Side-chain replacements in an antibody Fv directed at a fungal CBM6 domain

The target was the CBM6 domain of mannan endo-1,4-beta-mannosidase A from Piromyces sp.

Target sequence: VYYEAEDGKLNGITVFKELSGFSGKGYVGRFENPGNSVTVTVDAPATGMYDLSIIYCANMGQKINSLTVNDQSVGDITFTENTKFETKDVGAVYLNKGKNTIGLVSSWGWMWVDAFVIN

Starting antibody Fv, numbered sequentially along each chain: VH: EVQLVQSGAEVKKPGASVKVSCKASGYTSTKYYIHWVRQAPGQGLEWIGGIVPLVGKAYYRRKFQGRVTMTADTSTSTVYMELSSLRSEDTAVYYCARDKEESPYGPSYFLYWGQGTLVTVSS VL: DVQVTQSPSSLSASVGDRVTITCRSSQSVDDPLYPVFFSWYLHKPGKAPQLLIYDISKRASGVPDRFSGSGSGTDFTLTISSLQPEDFATYYCLQAYLLTATFGQGTKVEIK

Modelled complex:
Amino acid sequence: VYYEAEDGKLNGITVFKELSGFSGKGYVGRFENPGNSVTVTVDAPATGMYDLSIIYCANMGQKINSLTVNDQSVGDITFTENTKFETKDVGAVYLNKGKNTIGLVSSWGWMWVDAFVIN
Amino acid sequence: EVQLVQSGAEVKKPGASVKVSCKASGYTSTKYYIHWVRQAPGQGLEWIGGIVPLVGKAYYRRKFQGRVTMTADTSTSTVYMELSSLRSEDTAVYYCARDKEESPYGPSYFLYWGQGTLVTVSS
Amino acid sequence: DVQVTQSPSSLSASVGDRVTITCRSSQSVDDPLYPVFFSWYLHKPGKAPQLLIYDISKRASGVPDRFSGSGSGTDFTLTISSLQPEDFATYYCLQAYLLTATFGQGTKVEIK
Repeated sequence: VYYEAEDGKLNGITVFKELSGFSGKGYVGRFENPGNSVTVTVDAPATGMYDLSIIYCANMGQKINSLTVNDQSVGDITFTENTKFETKDVGAVYLNKGKNTIGLVSSWGWMWVDAFVIN
Repeated sequence: EVQLVQSGAEVKKPGASVKVSCKASGYTSTKYYIHWVRQAPGQGLEWIGGIVPLVGKAYYRRKFQGRVTMTADTSTSTVYMELSSLRSEDTAVYYCARDKEESPYGPSYFLYWGQGTLVTVSS
Repeated sequence: DVQVTQSPSSLSASVGDRVTITCRSSQSVDDPLYPVFFSWYLHKPGKAPQLLIYDISKRASGVPDRFSGSGSGTDFTLTISSLQPEDFATYYCLQAYLLTATFGQGTKVEIK
């Protein structure tokens, strides 16, 4: 299930469309400043572990940004440098039945984010 | 006070390698790029590449790709530049420099500079 | 790679003269996605380079106000309004873009 980043809650970042290969209405960036973030609301059918992926582009070098689940940091994610939107397999996250939040918060972060994917 | 202190002058023969160090003090952040810039006799300044210690990844001018390696040792606040397969035209003063800002952008404005290291390549 | 052409390569001037140095880049500062950084440096023999102007027109700390920078698009200018004895040096522009940086070839300002 795709959760488009541009449909999420944006703090200090905006929607862009200049790069190709994004889904939906665009993608978000630039994560220039500490605390810049995107947060999506994810609806889980059952409490348990779900596989999270992030579709991103980091063409200004390798990036390291913080993943949040239900507004709590669950670790830093390394985004290898690339030149087009690609999928980063983050791993499993624990979600409660019903609504959850998943977010990415700037730490070393000048990058582009298209979508969060929960399976 | 931010300071960059480089290792001393080197004399090398063609075909050898040289490794120059740049020790940073006056700040603790690993989020500043350190760049290397050289000036050969009678020539202008030339950017070689840069590295951000946080990530440990370096980016080089295409001309130097394959001959230069930059590394960082965060435990000693030191970055290194190693240039291999030396030729006489590599004779230059080599400077390290730090960007003005903590920035994931790569190079921006080179505010703090090391004192320079003369590398002489002679047969 | 970005190409930066600096002119003149050298000039002779007297104390008190107005000096103008220009750079032209193959990359415009107007990029909708990525930041483009443009700066000027002073370099004297036996000394490290010194940042004079950053962000096209902003003087670095301690740089006298006789130094000014301007520019837009691909064209940039460093002006020294009244040359002083300590200003005889070589000047370089620098453009940084997409993880790389390119210096202009330099302008040597010599005493007439």

All structures and effects described here came from computational prediction of the interface, not from measurement.

The first design carried heavy-chain V52T, and its predicted effect was negative. In CDR-H2, V52 had rested against target W108, whereas the threonine variant could not be placed reliably. The two side chains are similar in size, so a hydroxyl was probably unwelcome at this hydrophobic contact.

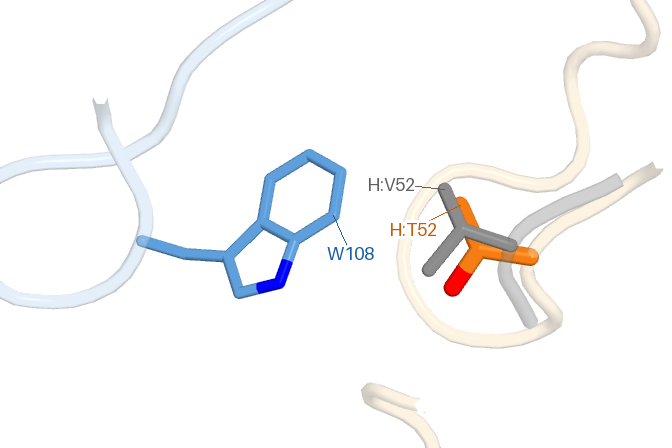
Heavy-chain V52T beside target W108, with the old side chain gray, the new one orange and the target blue. The close-ups each come from a single predicted structure, whose polar contacts are dashed; the text counts only contacts that most of the models share.

Heavy-chain K31R and Y105N with light-chain L99D were predicted to be deleterious. K31 had hydrogen-bonded to the target S107 backbone and touched W108, Y105 had engaged target E32 and W110, and L99 had contacted target M60. No dependable binding mode emerged, and no single replacement could be blamed.

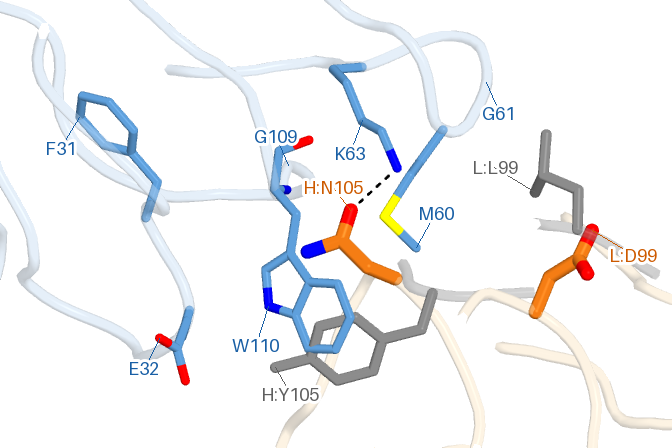
Heavy-chain Y105N and light-chain L99D near target E32, M60 and W110.

Light-chain L99N alone was predicted to be harmful. It put an amide in CDR-L3 where leucine had met target M60, and the arrangement of the complex became uncertain. The methionine seemed to need a nonpolar partner.

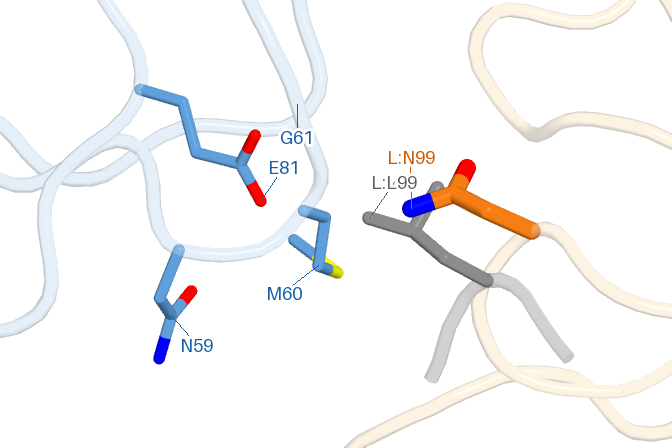
Light-chain L99N with target N59, M60, G61 and E81.

For heavy-chain L54I, the predicted effect was slightly positive, and this design replaced the starting Fv as the baseline. Both isomers lay against target W108 from CDR-H2, so the contacts did not explain the small gain.

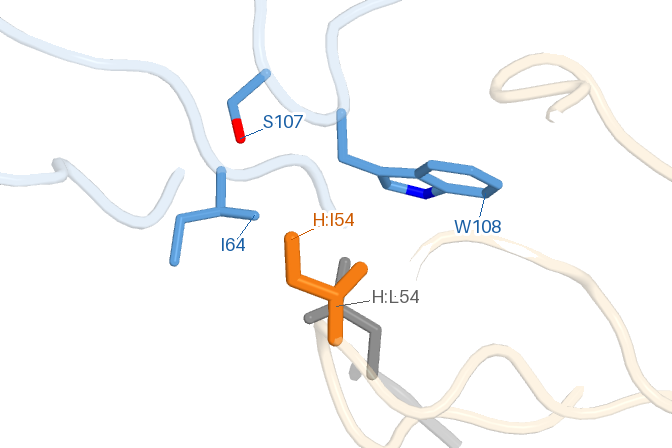
Heavy-chain L54I beside target I64, S107 and W108.

Three adjacent heavy-chain replacements in CDR-H3, E102D, S103T and P104N, were together predicted to be beneficial. N104 retained proline's contacts with target W108 and W110 and its backbone hydrogen bond to target K63. It also met target E32 and formed hydrogen bonds to target S106 and the F31 backbone, which a proline side chain cannot do.

Heavy-chain Y105 gained a backbone bond to target K63, while heavy-chain K31 lost its bond to the target S107 backbone. D102 and T103 only grazed the target, making N104 the likeliest contributor, although it was not tested separately. All three entered the baseline.

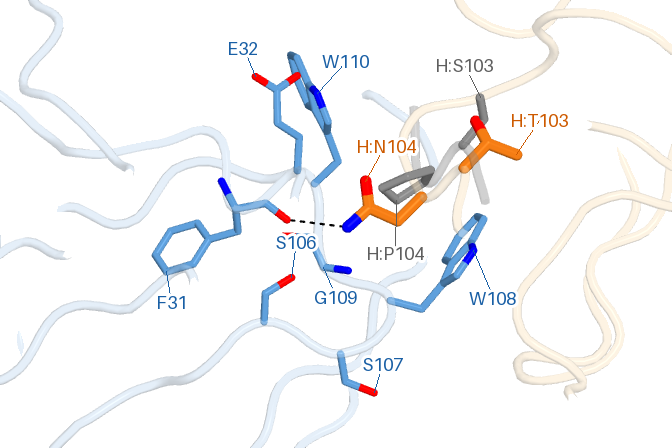
Heavy-chain P104N and S103T among target F31, E32, S106, W108 and W110.

Combining heavy-chain N104M with light-chain L33K and Y34W had a negative predicted effect. Methionine gave up the hydrogen bonds to target F31 and S106. In CDR-L1, L33 had nestled against target F16, E18 and W112, but lysine only brushed target R30 and W110. W34 stayed against target M60 and W110 without tyrosine's hydrogen bond to target N59. Any of these losses could have mattered.

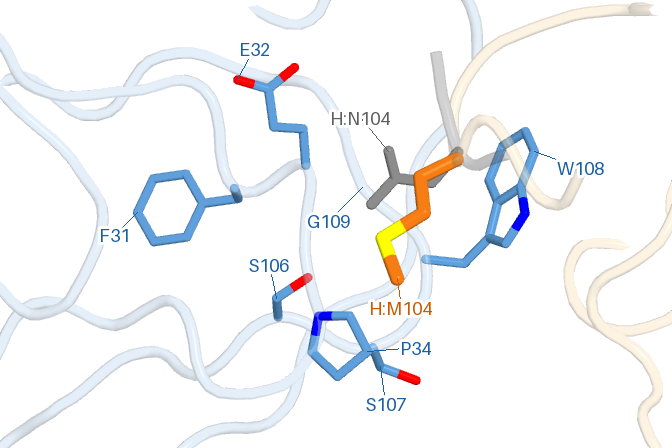
Heavy-chain N104M near target F31, E32, P34 and S106.

Heavy-chain Y32V was predicted to be neutral and was not retained. This CDR-H1 tyrosine had scarcely reached target W108, and valine made no consistent contact, suggesting that the ring contributed little.

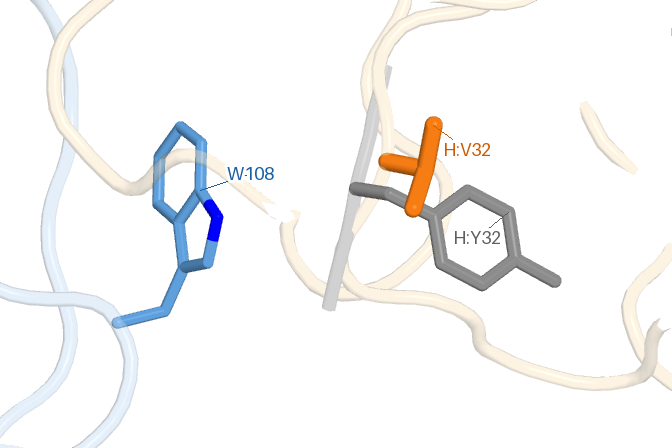
Heavy-chain Y32V with target W108.

A design with heavy-chain D102R and light-chain P32W and L33D was predicted to be harmful. R102 remained peripheral, and both light-chain positions kept their backbone hydrogen bonds to target R30. D33, however, lost leucine's contacts with target F16 and W112 and brought a negative charge close to target E18. Repulsion and lost hydrophobic contact offered a plausible explanation, though the replacements were not separated.

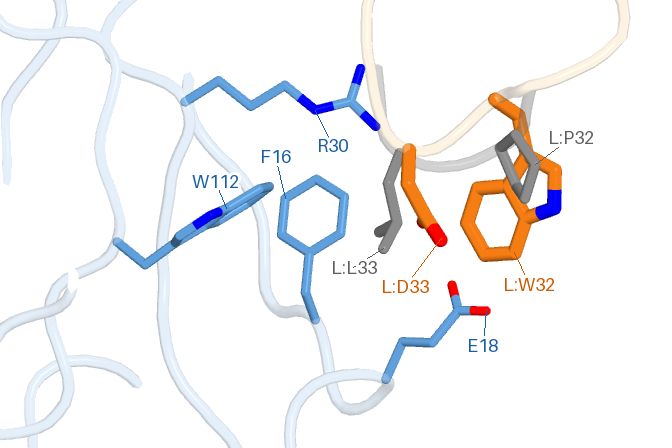
Light-chain L33D and P32W beside target F16, E18, R30 and W112.

Heavy-chain V52W and N104L with light-chain L99F were predicted to be strongly deleterious. The original residues had contacted target W108, the region around S106, and M60, respectively, and the new Fv found no trustworthy position. Crowding by the larger rings and removal of the asparagine amide were both possible causes.

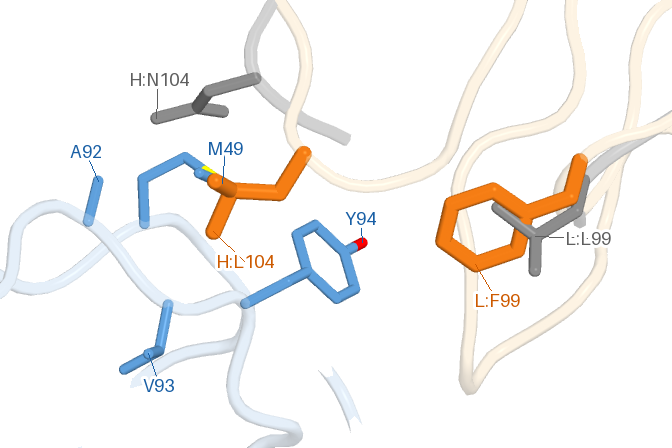
Heavy-chain N104L and light-chain L99F, with the old binder overlaid on the new pose and target M49, A92, V93 and Y94 drawn.

The predicted effect of heavy-chain I54L and N104S with light-chain F37Y was neutral, leaving the baseline unchanged. L54 touched target I64 as well as W108, and neither residue at light-chain position 37 engaged the target consistently. Serine exchanged asparagine's bonds to target F31 and S106 for bonds to the G109 and W110 backbone. A small, uncharged polar residue therefore seemed acceptable there, unless the other replacements masked a cost.

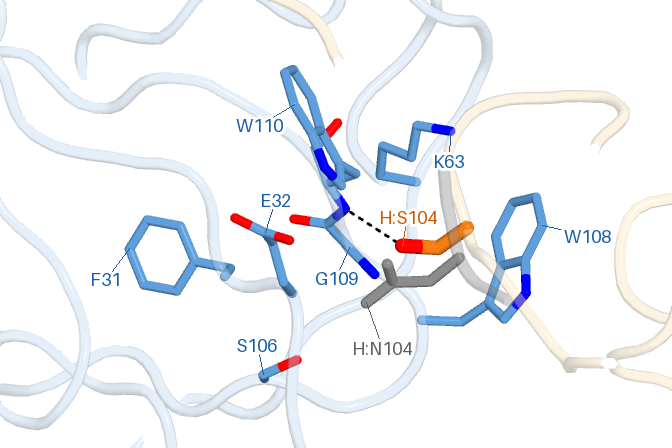
Heavy-chain N104S among target F31, S106, G109 and W110.

Heavy-chain Y32W and Y33F, together with light-chain L98F, had a negative predicted effect. W32 made no lasting contact, while F33 and F98 kept their predecessors' contacts with target W108 and M60, respectively. Elsewhere, heavy-chain K31 and I54 came away from W108, and heavy-chain V55 shifted from target I64 to Q62 and W108. The cost may have arisen indirectly from this rearrangement.

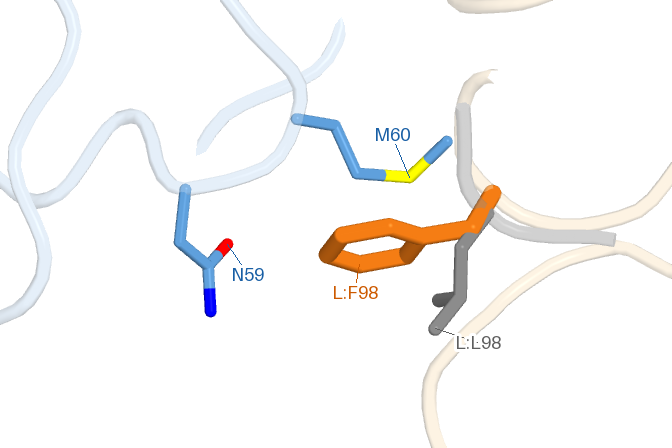
Light-chain L98F beside target N59 and M60.

Light-chain Y34S was predicted to be harmless but was not carried forward. Tyrosine had hydrogen-bonded to target N59 and lain against M60, W110 and W112, whereas serine only skimmed M60. The contacts did not explain this tolerance, although new bonds from heavy-chain K31 to the target may have compensated.

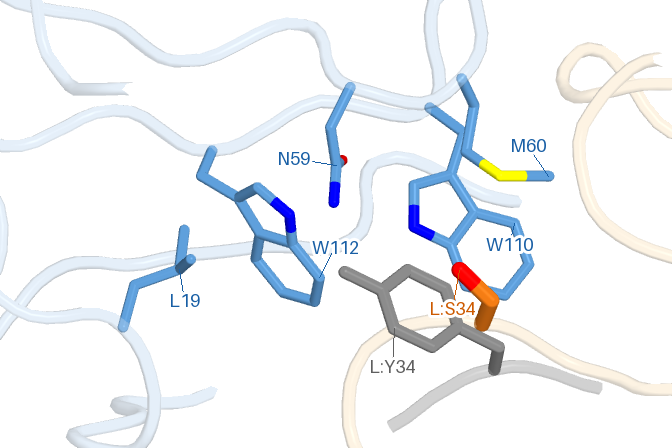
Light-chain Y34S near target N59, M60, W110 and W112.

For heavy-chain N104D, the predicted effect was negative. Aspartate kept the hydrogen bond to target S106 but traded the F31 backbone for that of G109 and W110, and heavy-chain Y105 lost its backbone bond to target K63. The near-identical shape pointed to chemistry as the cause: a carboxylate cannot donate hydrogen bonds as asparagine and serine can, and this one sat against acidic target E32.

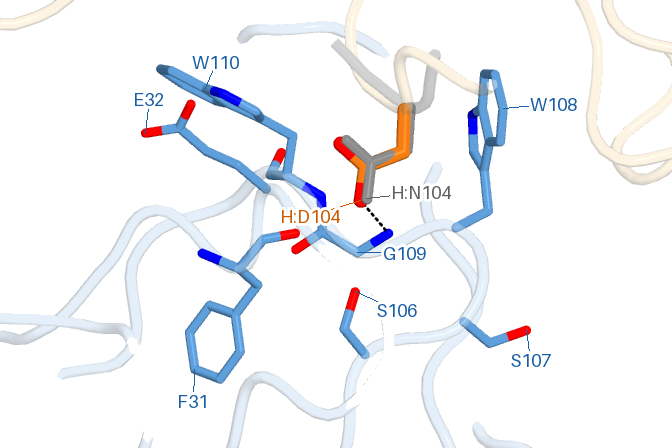
Heavy-chain N104D among target F31, E32, S106, G109 and W110.

Heavy-chain Y105H was predicted to be neutral, and the baseline kept its tyrosine. Histidine preserved the contacts with target M60 and W110 and the backbone bond to target K63, so a smaller ring apparently sufficed.

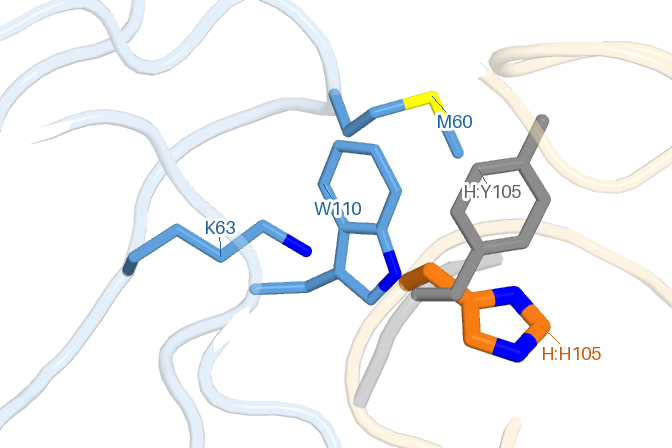
Heavy-chain Y105H with target M60, K63 and W110.

Heavy-chain I54F was predicted to be helpful and joined the baseline. Isoleucine had contacted only target W108, while phenylalanine also reached I64. Heavy-chain V55 gained contacts with target Q62 and W108, and heavy-chain N104 bonded to the target E32 backbone. Since leucine had reached I64 in a neutral design, the benefit may have come from the broader aromatic surface rather than reach alone.

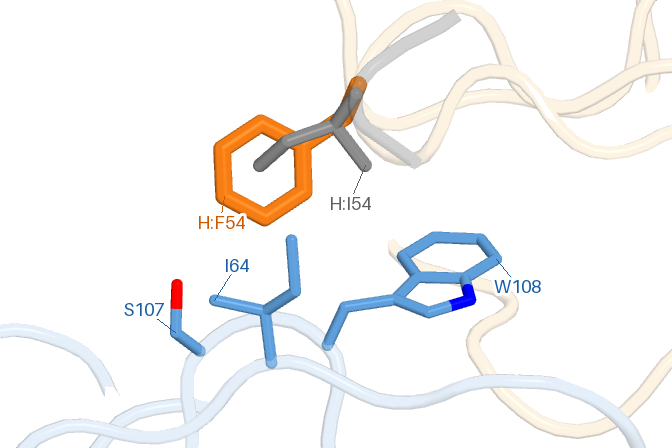
Heavy-chain I54F beside target I64, S107 and W108.

The best design thus differed from the start by heavy-chain L54F, E102D, S103T and P104N. Their combined predicted effect was strongly positive, although the interface was modelled with only moderate confidence.

Final sequence: VH: EVQLVQSGAEVKKPGASVKVSCKASGYTSTKYYIHWVRQAPGQGLEWIGGIVPFVGKAYYRRKFQGRVTMTADTSTSTVYMELSSLRSEDTAVYYCARDKEDTNYGPSYFLYWGQGTLVTVSS VL: DVQVTQSPSSLSASVGDRVTITCRSSQSVDDPLYPVFFSWYLHKPGKAPQLLIYDISKRASGVPDRFSGSGSGTDFTLTISSLQPEDFATYYCLQAYLLTATFGQGTKVEIK

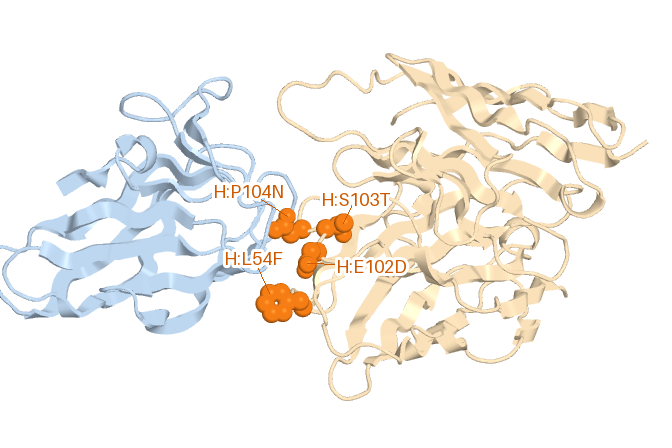
The final complex, with the target pale blue, the Fv pale orange and side chains that differ from the start as orange spheres.

Overall, the predictions favored hydrophobic cover for target W108, supplied by heavy-chain Y33, V52, F54 and V55, with an aromatic ring preferred at position 54. Heavy-chain position 104 appeared to need a small, uncharged hydrogen-bond donor, with asparagine in the best design, while tyrosine or histidine at 105 served against target W110. In the light chain, leucine was favored at 99 against target M60 and, less certainly, at 33 against target F16 and W112, whereas Y34 was replaceable despite its contacts.

The predictions argued against polar replacements at heavy-chain 52 and light-chain 99, and against a negative charge beside target E32. On the weaker evidence of combined replacements, they also disfavored charge at light-chain 33, larger hydrophobic side chains at heavy-chain 104, and bulky rings at heavy-chain 52 or light-chain 98 and 99.